The target is the 4-fold beta flower domain-containing protein from Staphylococcus.

Target sequence: MNFYDRNGNATAYTEDNTHVYLFNGKAVVYFQCNKVYGFNGSHLGWFENGCIRDLKGKCVMFSSKASGGPIKPIKNKAPGKNIKEDMPIKKNRKQVKIKNIYHIAWSRLSGIDFLLQGV

Starting antibody Fv, with the heavy chain (HC) and light chain (LC) each numbered sequentially: VH: EVQLVESGAEVKKPGSSVKVSCKASGGSFSSAQFSWVRQAPGQGLEWMGRIVVKVGTTRYAQKFQGRVTITADESTSTAYMELSSLRSEDTAVYYCAREDLGTKVEGMAYWGQGTTVTVSS VL: QSALTQPASVSGSLGQSVTISCTGTSSDYNPQPEVSWYQQHPGKAPNLMIYDNKRAPGVSNRFSGSKSGNTASLTISGLQAEDEADYYCSSVLKTDVEVFGGGTKLTVL

Predicted starting complex, target first:
Amino acid sequence: MNFYDRNGNATAYTEDNTHVYLFNGKAVVYFQCNKVYGFNGSHLGWFENGCIRDLKGKCVMFSSKASGGPIKPIKNKAPGKNIKEDMPIKKNRKQVKIKNIYHIAWSRLSGIDFLLQGV
Amino acid sequence: EVQLVESGAEVKKPGSSVKVSCKASGGSFSSAQFSWVRQAPGQGLEWMGRIVVKVGTTRYAQKFQGRVTITADESTSTAYMELSSLRSEDTAVYYCAREDLGTKVEGMAYWGQGTTVTVSS
Amino acid sequence: QSALTQPASVSGSLGQSVTISCTGTSSDYNPQPEVSWYQQHPGKAPNLMIYDNKRAPGVSNRFSGSKSGNTASLTISGLQAEDEADYYCSSVLKTDVEVFGGGTKLTVL
């Protein structure tokens, strides 16, 4: 499952519906239920209705299964997947942030900048 | 309560550089995005660039690409903007502005008082 | 030229309503992010009024934002003398940079 940014570029992917990798092979976030966590333990957002959303409830990236939210661009061809790097050790999860109402707009934060908050 | 205090006014010669500081207090510095916005006399607001503090990534307006450098120092809770190869048209008030990535409010909710930079020979 | 176009000036009488427009150009404007609105009094820093069609904390309910297609609008009802200021829209472009409109001077008659 690929995750596409607001410009339709594939930014990251998951093969086990839990761990998210950049196409360079770096693991960047993981899901705990519908919560998005960095490996540093930070709660970054939510994964619901095929969209990764930020803490403000805005869509950061979408998958092919996305429903609702902003109007989505055409998906560009994804790059090739490099060999996965060793998965980092998951630090203790920090307090879950208050869940905001699902928003119909794009996040002001780019997909890559969102994902790198967890490293 | 978040407050932004910028460094004092500067007078510069053409061809030199200026580095403006923006000291933040209150809130979480690491959860912030800092933008630099300038305003020439009698002119509108001009966005120069921004930094996402936690990741250190920057974006610059095309006009300033290659001349502007935006940095942040978490140990001092201070953001910086450096503009090189100064010209007379760079005479402006330079604002730092902050967006908190961990709140519902979007956009530049907090502003410094502005730093006047005068470029003259 | 700015990717967001505003009228240079608007005017209204005390107690009336005015609307300030902000229109994106098609190639650089990303309509997916919402437009923010800033008020600036002379000699002062800008102040965030509207984000994503919502009022910023402490902003009077006389201020409202809306969007239709590539055009965002700021409406100020019940005009007061203190509303006389410059108003700027802003948005994030496709290149992940932010841009301001050219600004609109509001005169209260």

All structures and effects of sequence changes described here come from computational prediction, not from measurement.

The first variant changes HC Lys54 to His, in CDR-H2. In the starting design, our initial incumbent, this lysine hydrogen bonds to target Ser42 and lies against target Gln117. The predicted effect is negative. The model cannot place this variant on the target reliably, so there are no new contacts to interpret. Histidine is shorter and less flexible than lysine, and it may be unable to reach the same partners.

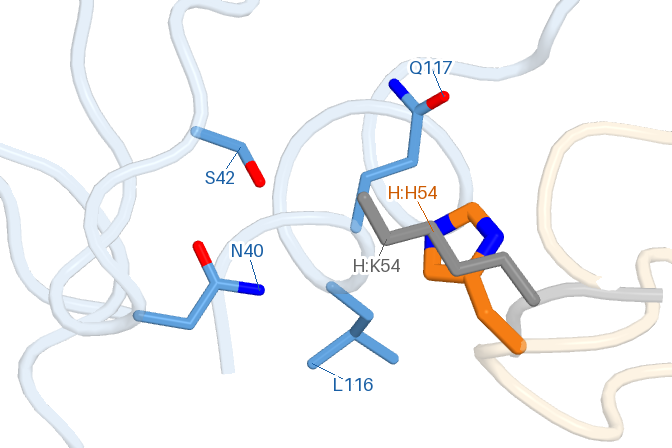
HC Lys54 to His, with the old side chain in gray, the new one in orange, and target Asn40, Ser42, Leu116 and Gln117 in blue. Only one of the repeated predictions is pictured each time, with dashes for its possible hydrogen bonds; only those that persist from model to model count as bonds in the text.

Next consider LC Lys94 to Gln, in CDR-L3, where the lysine's backbone hydrogen bonds to target Asn7. By the model, this variant is less likely to bind. Its position on the target is also uncertain. Glutamine could in principle make the same backbone bond, so that contact does not explain the loss.

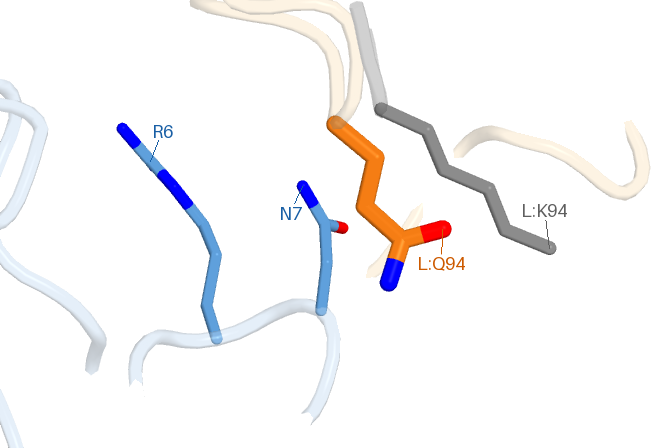
LC Lys94 to Gln, shown with target Arg6 and Asn7.

In CDR-L1, the replacement LC Asn30 to Asp alters a residue that has no consistent contact with the target. The predicted effect is neutral, and the starting design remains the incumbent. Aspartate finds no lasting partner either, which probably explains why the added negative charge matters so little.

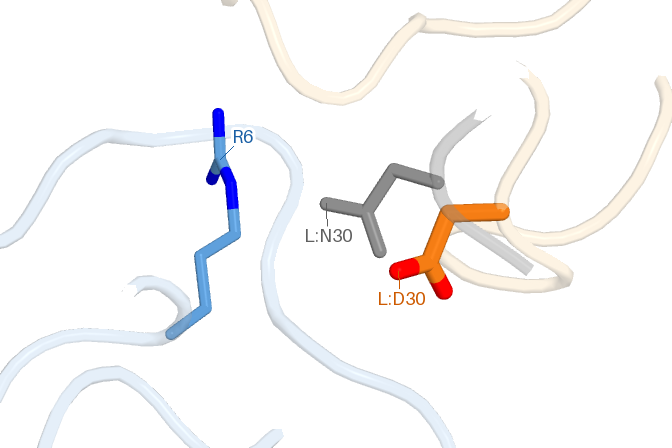
LC Asn30 to Asp, shown with target Arg6.

LC Asp52 to Glu lengthens an acidic side chain in CDR-L2 by one methylene group. The aspartate forms a salt bridge with target Lys58 and a hydrogen bond with target His103. Here the predicted effect is negative, and the aspartate stays. The model gives no dependable arrangement of the complex. Since the charge is conserved, the extra length or flexibility is the likely difficulty, at least in the starting design.

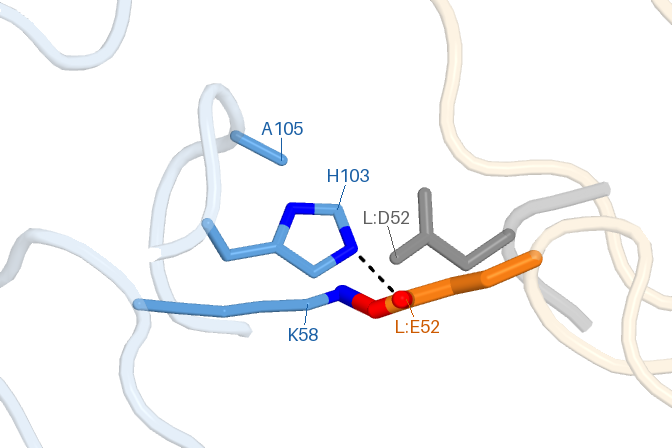
LC Asp52 to Glu, shown with target Lys58, His103 and Ala105.

Now take HC Gly102 to Asp, in CDR-H3. The glycine does not engage the target in any sustained way. This variant is far more likely to bind, by the model, and becomes the incumbent. The aspartate forms a salt bridge with target Lys97, while HC Thr57 stops packing against target Asp113. A reasonable inference is that the carboxylate takes advantage of a positive charge that glycine could not pair with. Replacing glycine may also restrict the loop's motion.

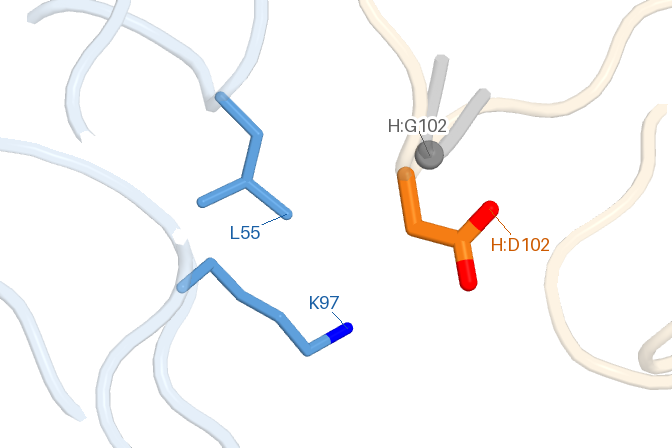
HC Gly102 to Asp, shown with target Leu55 and Lys97.

On that background, LC Glu34 to Ile exchanges an acid for a branched hydrocarbon in CDR-L1. The glutamate has no regular partner on the target. The prediction is essentially unchanged, so the replacement is not kept. Isoleucine rests against target Ala105 and LC Asn30 meets target Arg6, but LC Lys54 comes close to the similarly charged target Lys58. The added packing and the repulsion may offset each other.

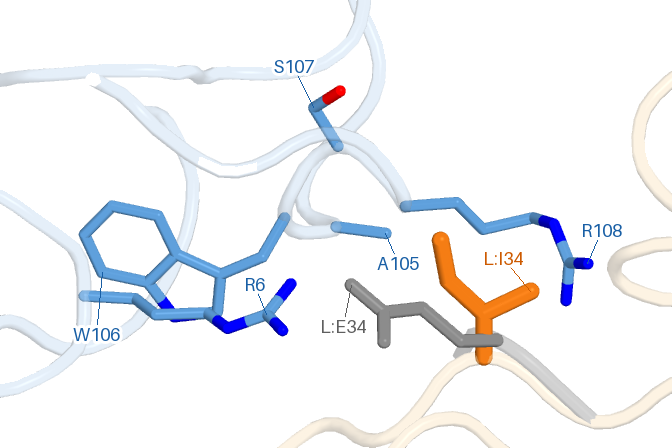
LC Glu34 to Ile, shown with target Arg6, Ala105, Trp106, Ser107 and Arg108.

One position earlier, LC Pro33 to Ile replaces another residue without a persistent target contact. The predicted effect is strongly positive, and this variant, which retains HC Asp102, is the new incumbent. Isoleucine packs against target Arg6, and the neighboring LC Gln32 gains a backbone-to-backbone hydrogen bond with target Trp106. Some contacts disappear: the packing of HC Glu106 against target Lys58, a hydrogen bond from LC Lys54 to target His103, and one from the backbone of LC Leu93 to target Arg6. Proline's ring constrains the main chain, so its removal may let the loop settle against the target while the new side chain covers the nonpolar part of the arginine.

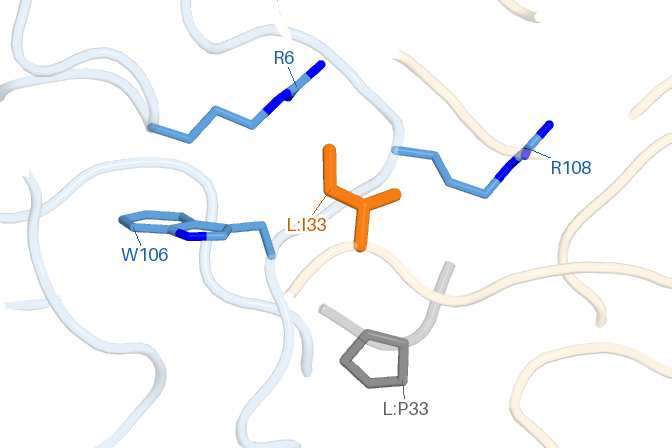
LC Pro33 to Ile, with the old binder laid onto the new pose, shown with target Arg6, Trp106 and Arg108.

LC Asp52 to Glu is now tried in this incumbent, where the aspartate pairs with target Lys58 and both hydrogen bonds to and packs against target His103. By the model, the variant is about as likely to bind, and the incumbent stands. Glutamate keeps the salt bridge but gives up target His103, which hydrogen bonds to LC Lys54 instead. Recall that the same replacement is unfavorable in the starting design. The effect of a replacement depends on its background, and here the improved interface may be better able to absorb a small mismatch.

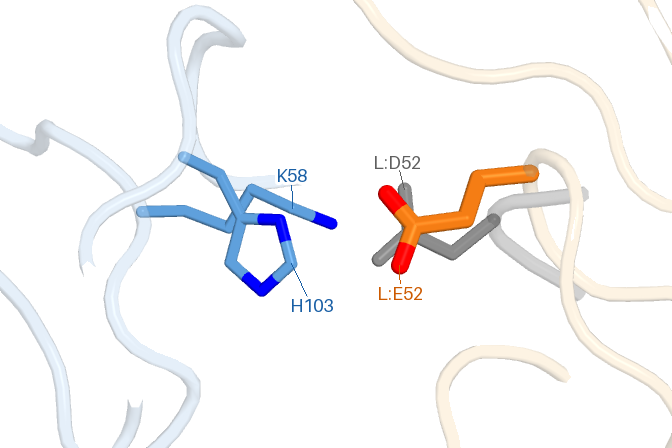
LC Asp52 to Glu, shown with target Lys58 and His103.

The next replacement is LC Lys94 to Pro. As before, the lysine contacts target Asn7 through a backbone hydrogen bond. The predicted effect is negative. Proline preserves that bond, so the contacts offer no explanation. With both glutamine and proline faring worse, lysine may contribute through its charge or its influence on the shape of the loop.

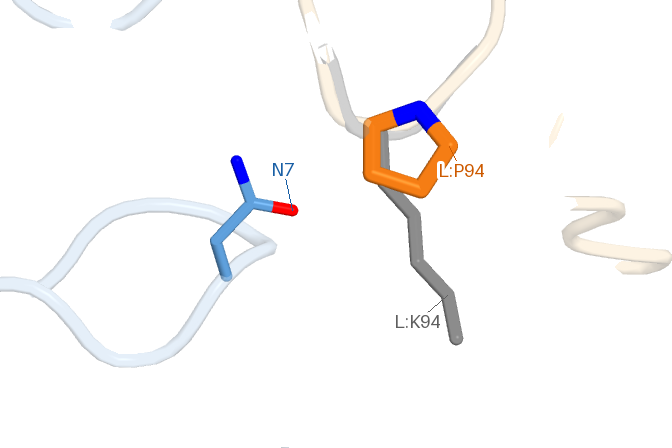
LC Lys94 to Pro, shown with target Asn7.

HC Asp102 to Phe puts an aromatic ring into CDR-H3. In the incumbent's current structure, the aspartate only grazes target Leu55 and Lys97. The model rates this variant less likely to bind, and aspartate is retained. Phenylalanine does pack against target Leu55 and Gln117. In addition, HC Glu99 gains a salt bridge with target Lys56, and HC Glu106 packs against target Lys58. New contacts therefore need not mean a better prediction. Aspartate outperforms both glycine and phenylalanine, which suggests that negative charge near target Lys97 is useful even when a close ion pair is not modelled.

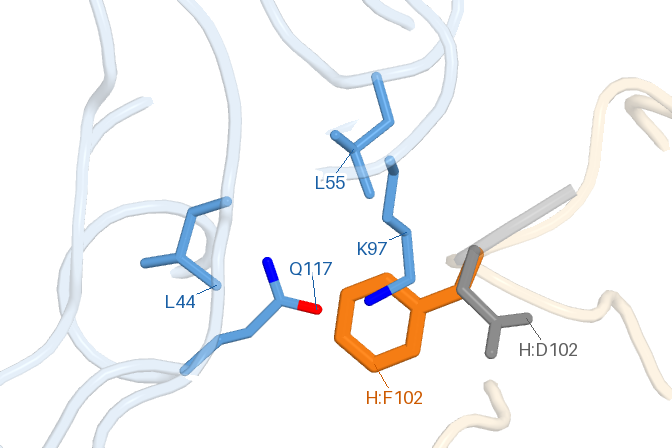
HC Asp102 to Phe, shown with target Leu44, Leu55, Lys97 and Gln117.

LC Ile33 to Leu moves the branch point of the side chain that lies against target Arg6. The predicted effect is negligible, and isoleucine stays. Leucine touches target Arg6 and Trp106, and LC Gln32 also packs against that tryptophan. Farther away, HC Glu99 pairs with target Lys56 and HC Glu106 leans on target Lys58. The position appears to accept either aliphatic shape in place of proline.

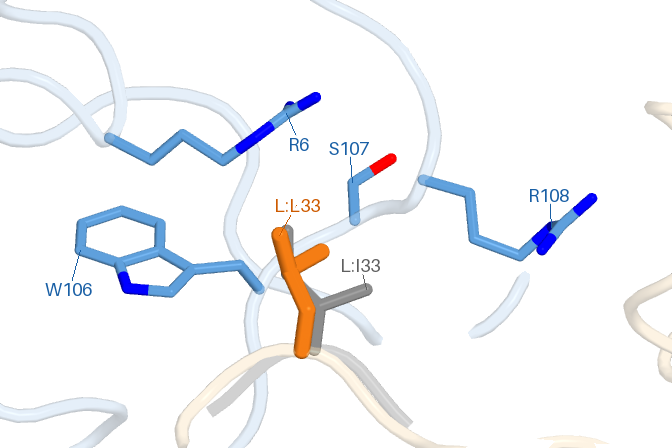
LC Ile33 to Leu, shown with target Arg6, Trp106, Ser107 and Arg108.

Back in CDR-H3, HC Glu106 to Asp shortens an acid that packs against target Lys56 and Arg108 and forms a salt bridge with target Lys58. The variant is more likely to bind, by the model, and takes over as the incumbent. Aspartate keeps those contacts and adds a salt bridge with target Arg108. Salt bridges also appear between HC Arg59 and target Asp113 and between HC Glu99 and target Lys56, while LC Asp52 loses its hydrogen bond to target His103. The shorter side chain probably holds its carboxylate where target Lys58 and Arg108 can share it.

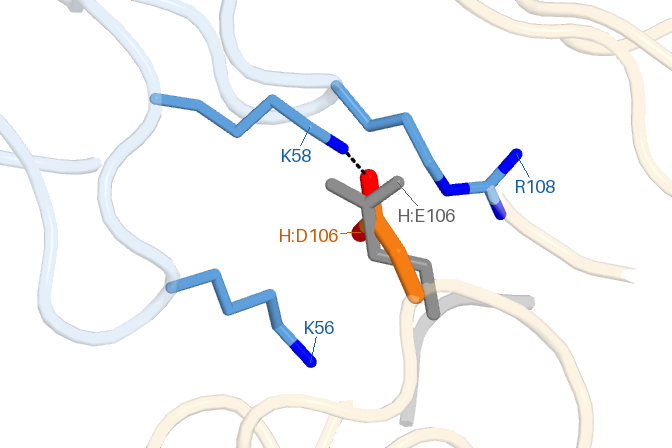
HC Glu106 to Asp, shown with target Lys56, Lys58 and Arg108.

In the same loop, HC Lys104 to Pro replaces a residue in only marginal contact with target Lys56 and Asn100. Predicted binding hardly moves, and the lysine is kept. Proline sits against target Asn100. The loop seems to tolerate a rigid residue here, with little need for the lysine's charge.

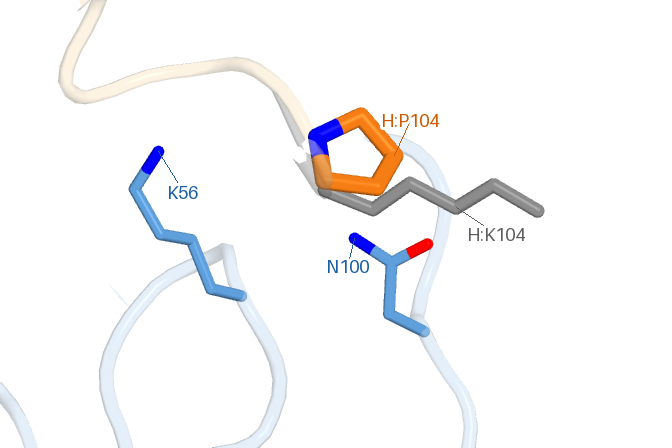
HC Lys104 to Pro, shown with target Lys56 and Asn100.

LC Val92 to Ile enlarges a CDR-L3 side chain that rests against target Arg108. By the model, the variant is neither more nor less likely to bind, and it is set aside. Isoleucine makes the same contact. Elsewhere, HC Leu101 gains packing with target Leu109, as does LC Ile33 with target Trp106. However, target Asp113 loses its salbridge partner HC Arg50 and acquires the like-charged LC Asp96 as a neighbor, and the backbone of HC Thr103 no longer bonds to target Lys56. These gains and losses plausibly cancel.

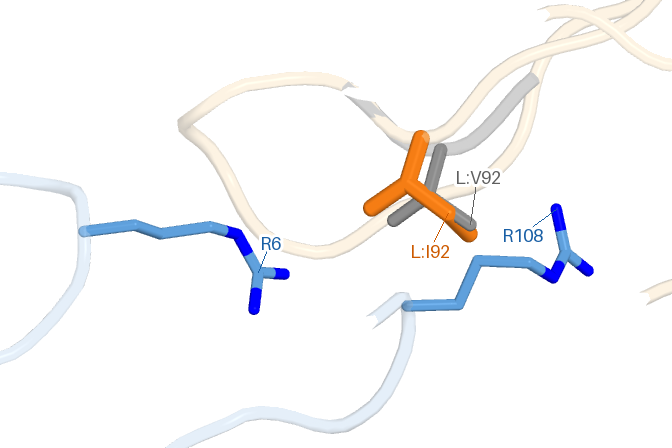
LC Val92 to Ile, shown with target Arg6 and Arg108.

With LC Glu34 to Met we return to CDR-L1, where the glutamate now lies against target His103 and Ala105. The predicted effect is neutral, leaving the incumbent in place. Methionine covers the same residues, although the salt bridge from HC Arg59 to target Asp113 is lost. Together with the isoleucine variant, this suggests that charge matters little at this position.

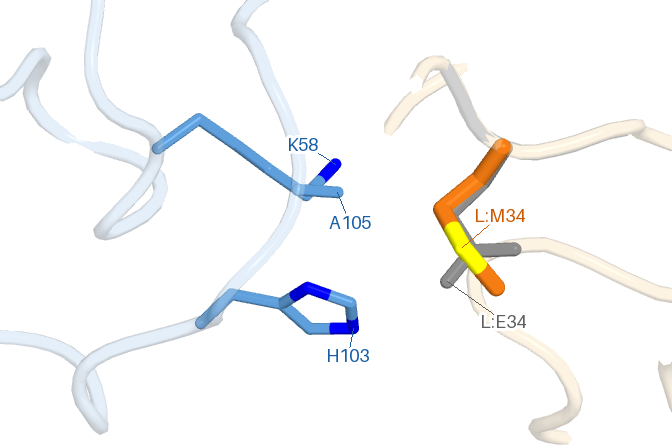
LC Glu34 to Met, shown with target Lys58, His103 and Ala105.

HC Gly107 to Arg introduces a long basic side chain into CDR-H3, where glycine just brushes target Arg108. The predicted effect is strongly negative. The new arginine presses against target Arg108, bringing like charges together. That target residue loses its salt bridges with HC Glu99 and LC Glu98, and instead pairs with LC Asp52 and hydrogen bonds to the backbones of HC Asp106 and LC Glu34. HC Arg59 also parts from target Asp113. Bulk and positive charge probably both disturb the acidic site that holds target Arg108, though this variant cannot separate their effects.

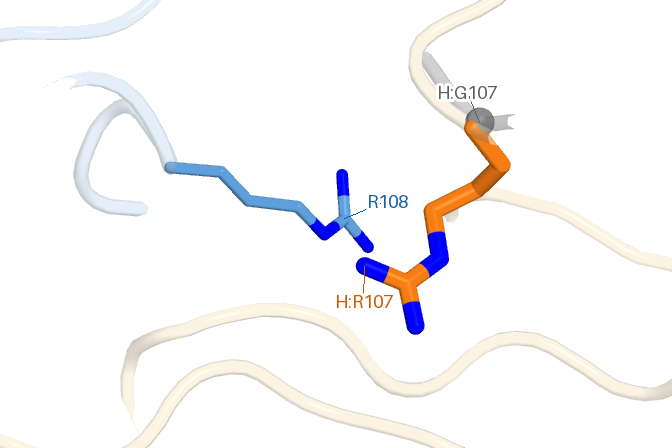
HC Gly107 to Arg, shown with target Arg108.

LC Glu98 to Val places a small nonpolar residue in CDR-L3, where glutamate forms a salt bridge with target Arg108. The model finds the variant about as likely to bind as the incumbent, which is retained. Valine scarcely reaches the arginine, while HC Glu99 now packs against it. The salt bridges from HC Glu99 to target Lys56 and from HC Arg59 to target Asp113 disappear. Target Arg108 still has HC Glu99 and HC Asp106 as acidic partners, which may make LC Glu98 dispensable.

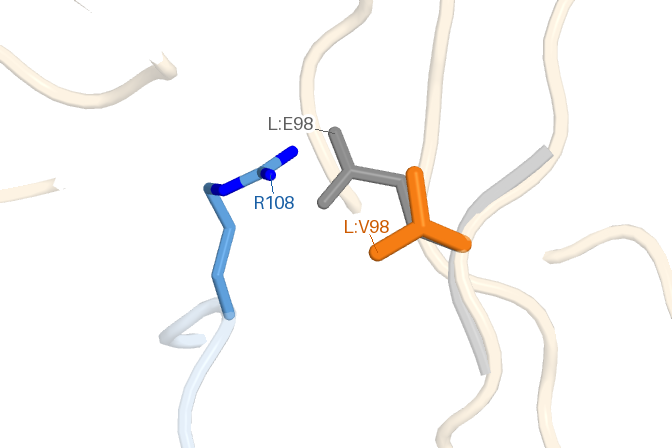
LC Glu98 to Val, shown with target Arg108.

The best design overall carries HC Gly102 to Asp, LC Pro33 to Ile and HC Glu106 to Asp. By the model, it is far more likely to bind than the starting design, and its interface is predicted with confidence.

Final sequence: VH: EVQLVESGAEVKKPGSSVKVSCKASGGSFSSAQFSWVRQAPGQGLEWMGRIVVKVGTTRYAQKFQGRVTITADESTSTAYMELSSLRSEDTAVYYCAREDLDTKVDGMAYWGQGTTVTVSS VL: QSALTQPASVSGSLGQSVTISCTGTSSDYNPQIEVSWYQQHPGKAPNLMIYDNKRAPGVSNRFSGSKSGNTASLTISGLQAEDEADYYCSSVLKTDVEVFGGGTKLTVL

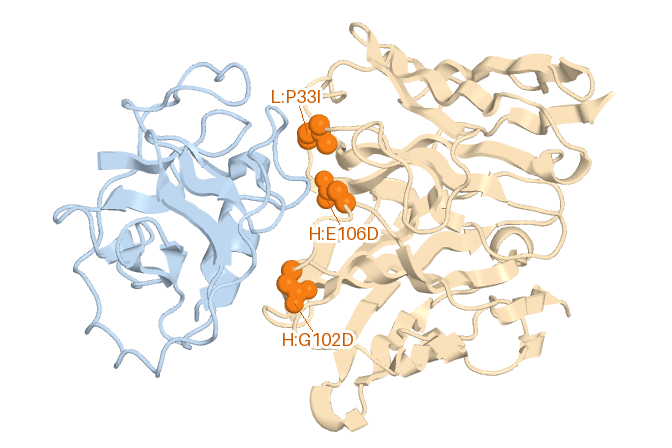
The whole final complex, with the target in pale blue, the binder in pale orange, and the side chains that differ from the start as orange spheres.

Against this target, the predictions favor an acidic CDR-H3 facing the basic target residues Lys56, Lys58, Lys97 and Arg108. Aspartate is the preferred residue among those tried at HC 102 and HC 106. It works alongside HC Glu99 and the backbone hydrogen bonds from HC Asp100, Thr103 and Val105 to target Lys56. In CDR-H2, HC Arg50, Thr57 and Arg59 meet target Asp113, and HC Val55 packs against target Leu116 and Gln117, although none of these positions is varied. At HC 54, the long lysine that reaches target Ser42 is favored over histidine.

On the light chain, the predictions favor isoleucine or leucine at LC 33, against target Arg6, with LC Gln32 bonding to the target backbone beside it. LC 52 supplies an acid for target Lys58, with aspartate the safer choice across backgrounds, and LC 94 does best as lysine. LC 30, 34, 92 and 98 and HC 104 tolerate the replacements tried. The choices to avoid, by the model, are proline at LC 33, glutamine or proline at LC 94, glycine or phenylalanine at HC 102, and a bulky positive side chain at HC 107, where glycine leaves room for target Arg108.